# A nanobody against the helical face of a DUF3135 protein

The surface this nanobody covers is formed almost entirely by helices, with hydrophobic side chains lying among acidic and basic ones. It belongs to a DUF3135 domain-containing protein from Motiliproteus, whose sequence here may represent a single domain. All structures and binding outcomes below come from computation, not measurement.

Target sequence: MDISQKMSPRQQATLSTLIRRFNQERLPRIQAMQVRVHQGELLGEIELQYLERVIRDLRRNQAKALGNPRFEALLSKVVALYVDVTDKALENERAFRQR

Starting nanobody: QVQLQESGGGLVEAGGSLRLSCLGSGLASRFDIVGWFRQAPGKEREFVASIFLSDGGTNYADSVKGRFTISRDNAKNTVYLQMSSLKPEDTAVYYCAGLGFRRGTVWGQGTQVTVSS

Residues are numbered sequentially along each chain, not by an antibody scheme. Target residues are labelled as such; all others belong to the nanobody. Each design is compared with the parent sequence, the best one so far.

Initially, CDR1 residue D32 forms a salt bridge with target R59, CDR2 residue F52 rests on target R59, Q62 and L75, and CDR3 residue L99 covers target V79, Y82 and V83. Framework residues F37, F47 and W107 extend the hydrophobic contact.

## CDR2 and CDR3

Once F101L is made, the predicted interaction with the target is undermined. In CDR3, F101 only grazes target E52, whereas leucine packs against target E52 and Y82. However, L99 loses target V79, and N59 and W107 also shed contacts, which may outweigh the local gain.

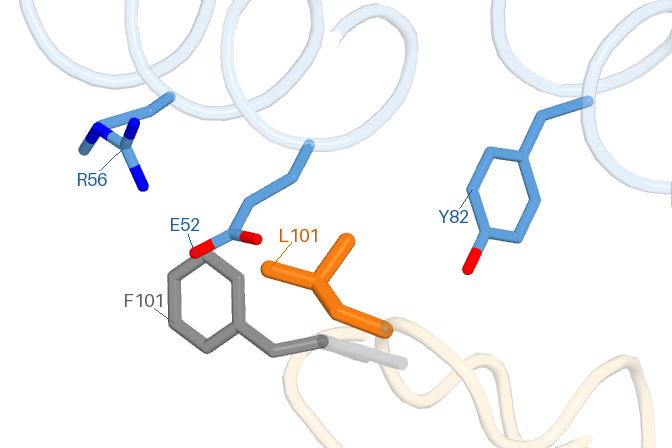
F101L near target E52, R56 and Y82, with the old side chain gray, the new one orange and target residues blue. Only one of the repeated predictions is pictured each time, with dashes for its possible hydrogen bonds; the text counts only contacts that most of the models share.

The F52I variant's predicted affinity sinks far below the parent's. No reliable binding pose emerges. A branched isoleucine probably cannot replace the broad ring that spans target R59, Q62 and L75.

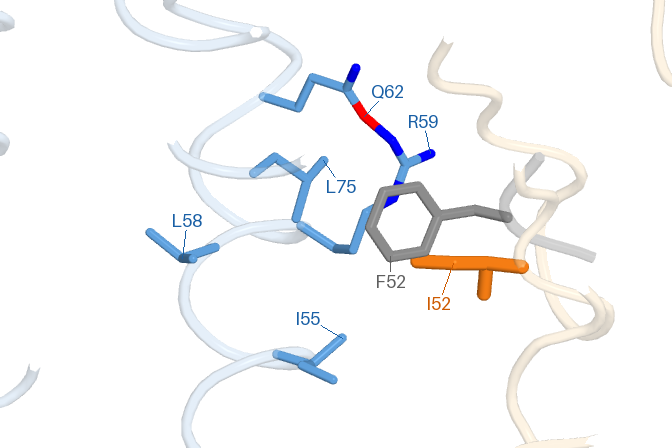
F52I beside target I55, R59, Q62 and L75.

Introducing S54G/F101I is expected to lower binding. Old and new residues alike merely brush the target: CDR2 position 54 at target R59, and position 101 at target E52. The peripheral contacts lost with F101L disappear again, with nothing to compensate.

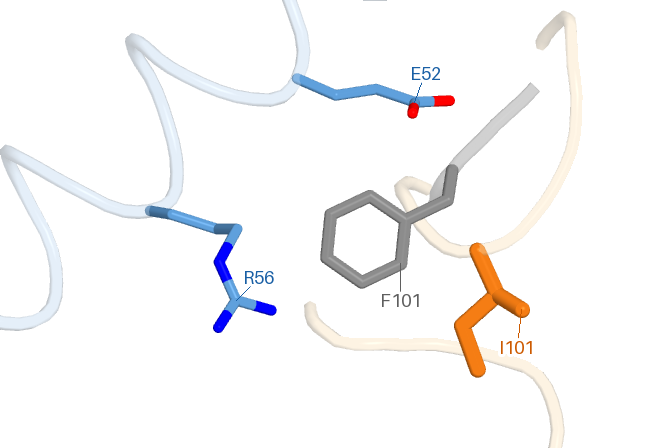
F101I near target E52 and R56.

The S50Y/L99R substitution greatly reduces predicted affinity. The complex cannot be modelled with confidence. Arginine brings a charge to the hydrophobic patch around target V79 and V83, while tyrosine adds bulk in CDR2 where serine just reaches target V79. Either could be responsible.

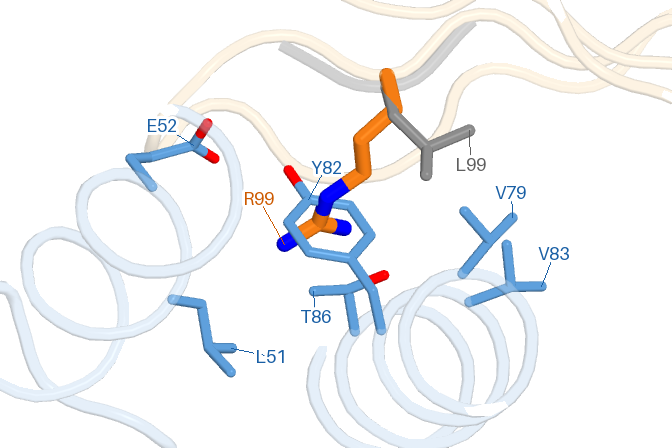
L99R, laid onto the parent's pose, near target V79, Y82 and V83.

The bottom line on F52Q is poorer predicted binding. Glutamine keeps the packing against target R59 but gives up target Q62 and L75, despite new hydrogen bonds from T58 and N59. Together with F52I, this suggests that the site favors an aromatic ring.

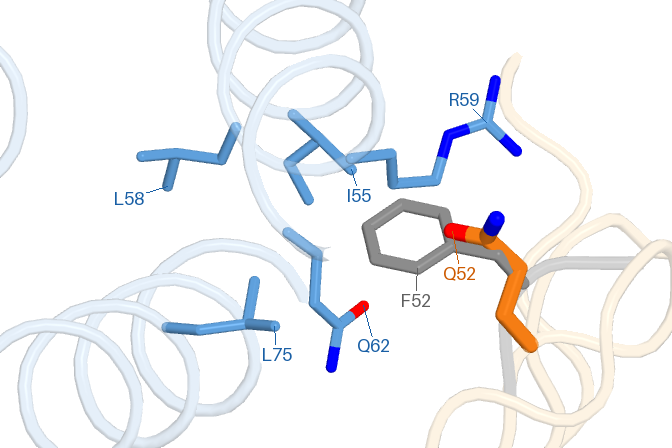
F52Q beside target I55, R59, Q62 and L75.

Once G57T is made, the modelled interaction is severely weakened. Threonine packs on target Q62, which glycine scarcely reaches, but N59 loses its hydrogen bond to the backbone of target E72, and I33 and L99 lose hydrophobic contacts. CDR2 may need glycine's compactness or flexibility here.

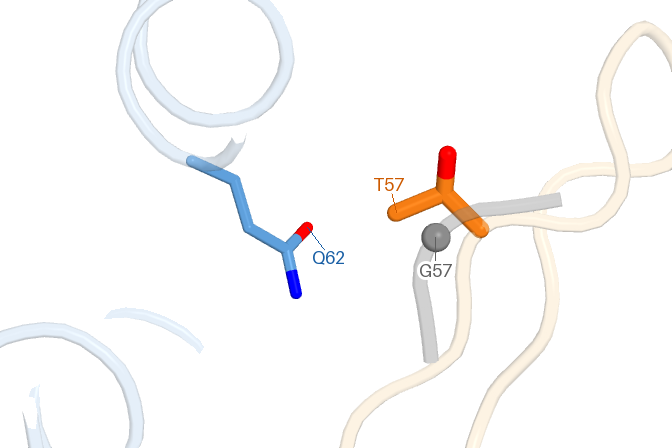
G57T beside target Q62.

## CDR3 and CDR1

The R103T variant's predicted affinity rises above the parent's. Neither residue at this CDR3 position holds a steady target contact, so the effect appears indirect. D32 switches its salt bridge from target R59 to target R56, D55 pairs with target R59, and F52 trades target Q62 for target I55. This design becomes the parent sequence.

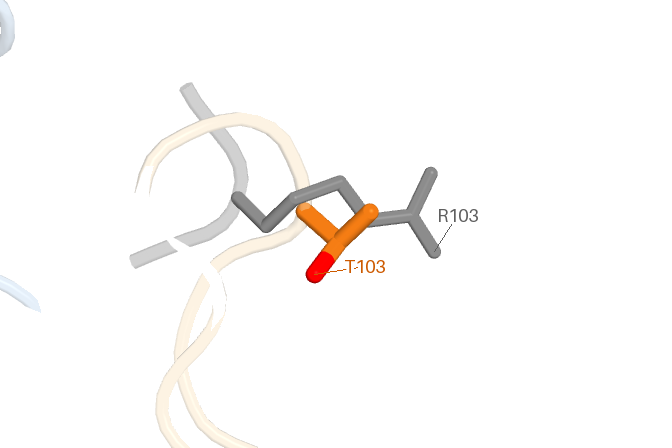
R103T, with no target residue close enough to draw.

Introducing F101L into this parent is expected to lower binding sharply. F101 now packs against target E52, I55, R56 and Y82, and leucine retains only the first of these. The salt bridges from D32 to target R56 and from R45 to target D87 also break. The same edit plausibly costs more now that the ring has more partners.

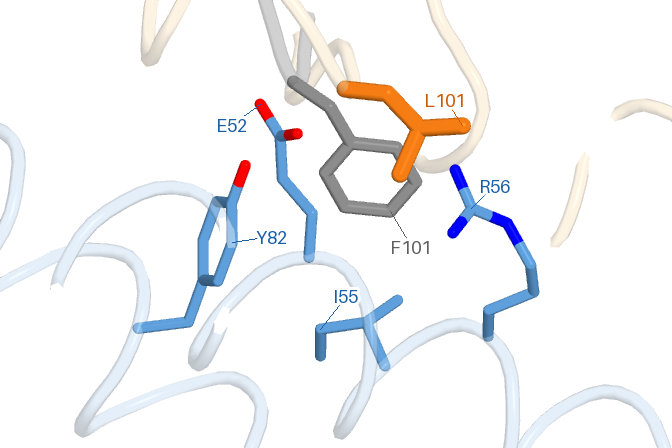
F101L among target E52, I55, R56 and Y82.

The D32F/L99A substitution enhances predicted affinity. F32 exchanges a salt bridge for packing against target E52, I55, R56 and Y82, displacing F101 from target I55 and R56. A ring suits this site because even charged side chains offer nonpolar stems. A99 keeps target Y82 but releases target V83, while I33 gains target I55 and V79. The edits' separate contributions are unknown, and both are carried forward.

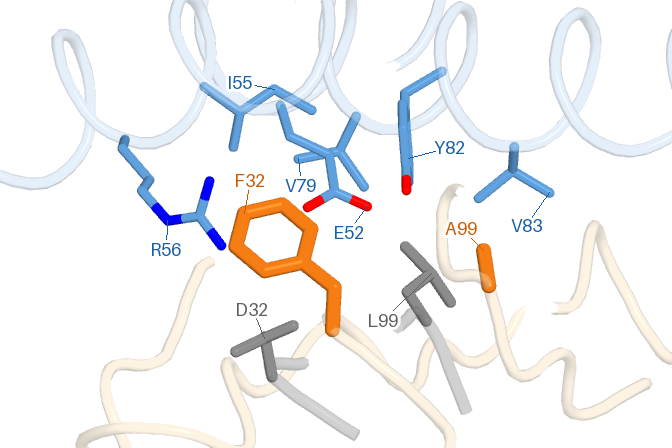
D32F/L99A against target E52, I55, R56, V79, Y82 and V83.

For A99F, the bottom line is much poorer predicted binding. Alanine fits against target Y82, but phenylalanine yields no dependable pose. Leucine was accommodated earlier, so space here is probably limited and a rigid ring too large.

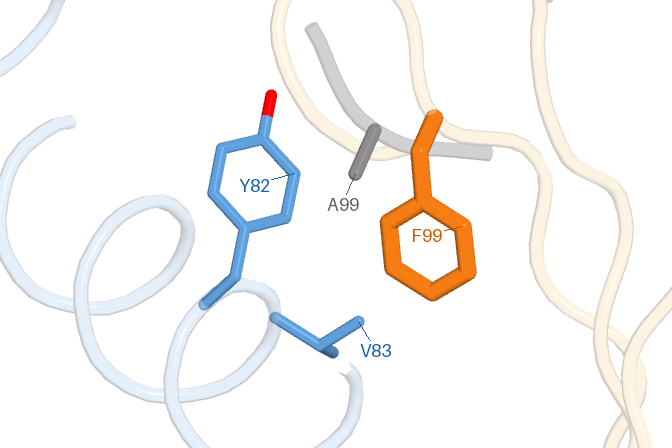
A99F beside target Y82 and V83.

## The loops along the target helices

Once F32K/G57Y is made, the predicted interaction weakens. Lysine forms a salt bridge with target E52 but surrenders the ring's broad packing. Y57 reaches target Q62 and L75, while T58 loses its backbone hydrogen bond to target Q62. Either exchange could account for the decline.

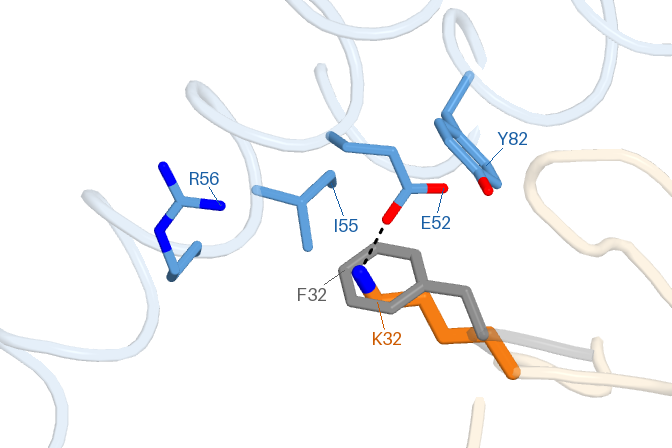
F32K near target E52, I55, R56 and Y82.

The T58N variant's affinity probably stays level with the parent's. Both residues hydrogen-bond to target Q62 through the CDR2 backbone, which likely explains why the swap matters little. The parent keeps T58.

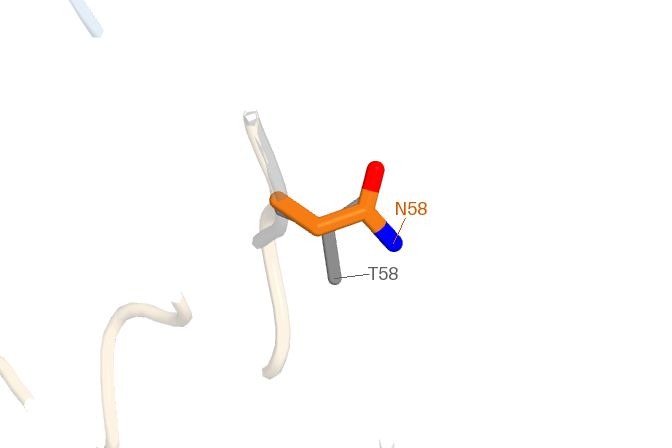
T58N, with no target residue close enough to draw.

Introducing I33W/T58L is expected to lower binding greatly. The pose shifts: position 33 in CDR1 moves from target I55 and V79 to target V79, A80 and V83, and L58 makes no steady contact. F32 leaves target E52, R56 and Y82. Tryptophan's bulk may force the move, although the two edits are not tested apart.

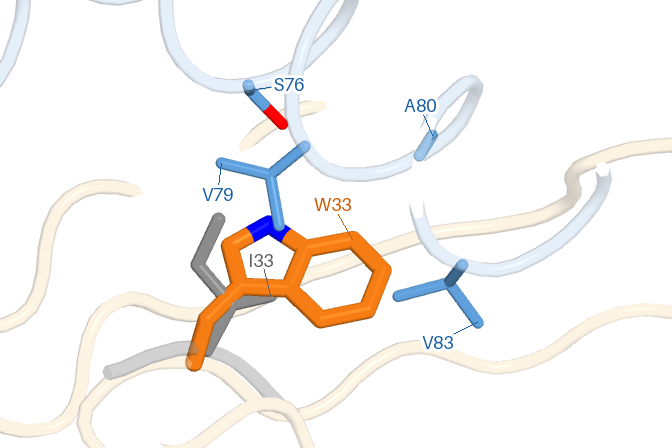
I33W near target S76, V79, A80 and V83, with the old binder laid onto the new pose.

The G57D/F101V substitution reduces predicted affinity. D57 gains a salt bridge with target R59, and valine preserves the contacts of F101, including packing on target E45, L48, Q49 and E52. Apart from I33 losing target I55, the contacts offer little explanation, though replacing G57 has been unfavorable before.

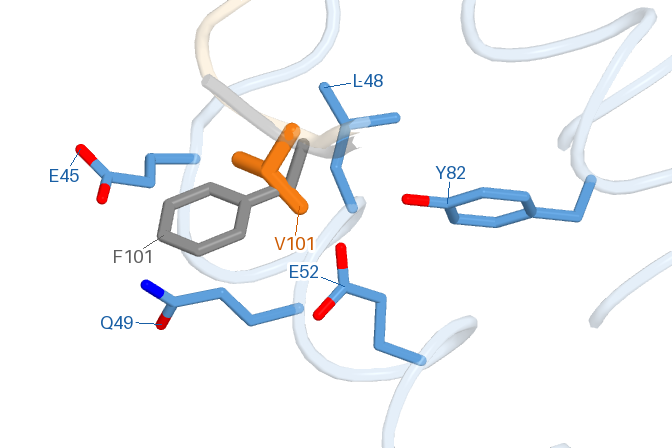
F101V near target E45, L48, Q49, E52 and Y82.

With F32I/T105Y, the bottom line is far poorer predicted binding. No credible pose is found. The edits remove both the CDR1 ring and a compact CDR3 threonine that hydrogen-bonds to the backbone of target V83 and D87. Lost packing, crowding by tyrosine, or both may be the cause.

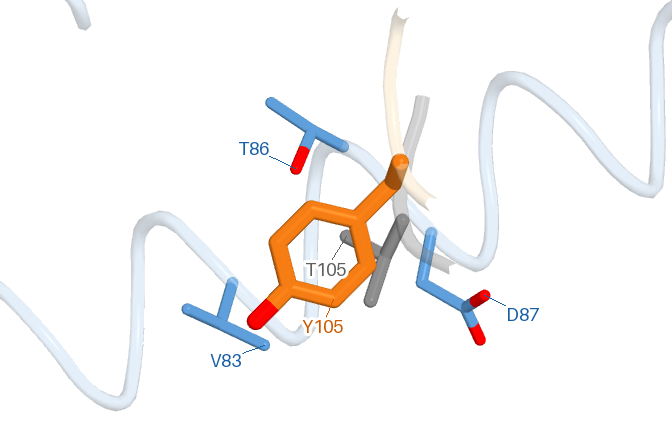
T105Y beside target V83, T86 and D87.

## Around target E52 and Y82

Once F32Y/F101L is made, the predicted interaction is strengthened. Y32 keeps target I55, R56 and Y82 but releases target E52. L101 packs on target L48, E52 and Y82 and retains a backbone hydrogen bond to that tyrosine. I33 gains target Y82, and A99 gains target V83. Leucine, unfavorable twice alongside D32, may be acceptable once a ring at position 32 covers target I55 and R56, though neither edit is isolated here. Both enter the parent sequence.

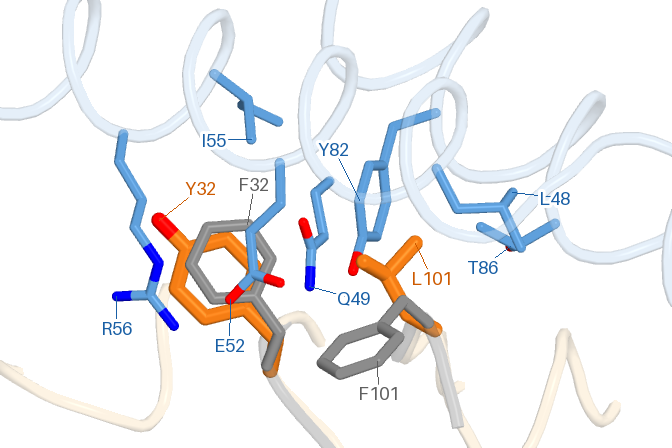
F32Y/F101L among target L48, E52, I55, R56 and Y82.

The L101P/T103R variant's affinity probably sinks below the parent's. Proline, which lacks an amide hydrogen and restricts the backbone, keeps only target E52, and the hydrogen bond to target Y82 disappears. Y32 also loses target Y82. Position 103 barely reaches target L90 either way, but restoring arginine reverses an earlier favorable edit and may contribute.

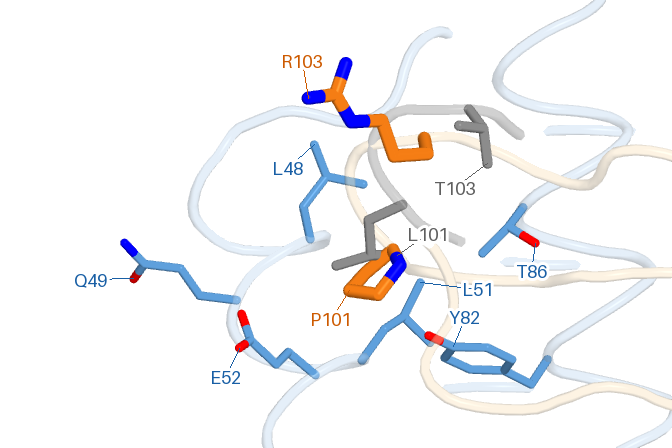
L101P/T103R near target L48, E52, Y82 and T86.

## What the target wants

The best design carries D32Y/L99A/F101L/R103T. It has a confidently modelled interface and is predicted to bind far better than the starting nanobody.

Final sequence: QVQLQESGGGLVEAGGSLRLSCLGSGLASRFYIVGWFRQAPGKEREFVASIFLSDGGTNYADSVKGRFTISRDNAKNTVYLQMSSLKPEDTAVYYCAGAGLRTGTVWGQGTQVTVSS

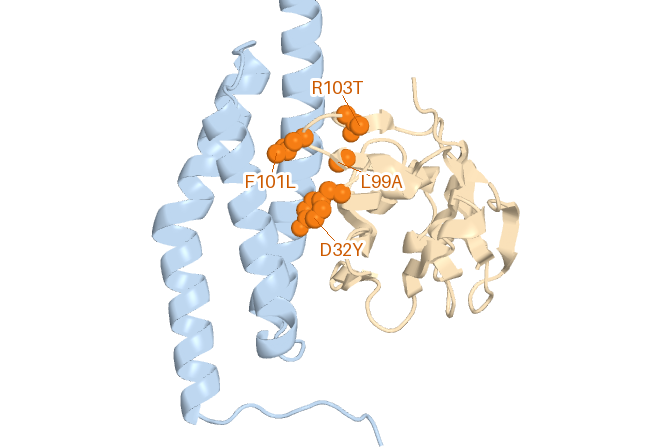
The final complex, with the target pale blue, the nanobody pale orange and side chains that differ from the start as orange spheres.

The predictions favor aromatic rings at two nanobody positions: 32, against target I55, R56 and Y82, and 52, against target I55, R59 and L75. The hydrophobic patch of target V79, Y82 and V83 suits modest nonpolar side chains, such as I33 and A99, supported by framework F37, F47 and W107. Position 101 depends on its neighbors, with phenylalanine preferred alongside D32 and leucine fitting alongside Y32.

Polar contacts border this core. D55 pairs with target R59, N59 hydrogen-bonds to target E72 and S76, and T105 to target T86 and the neighboring backbone. Position 58 accepts threonine or asparagine, and position 103 favors threonine over arginine.

The predictions argue against removing either ring, replacing G57 or placing a bulky residue at position 99. Large aromatics at 33 and 105 and proline at 101 are also suspect, although they appear only in paired edits. An added salt bridge is no guarantee of improvement on this surface, where the favored designs preserve broad packing and backbone hydrogen bonds.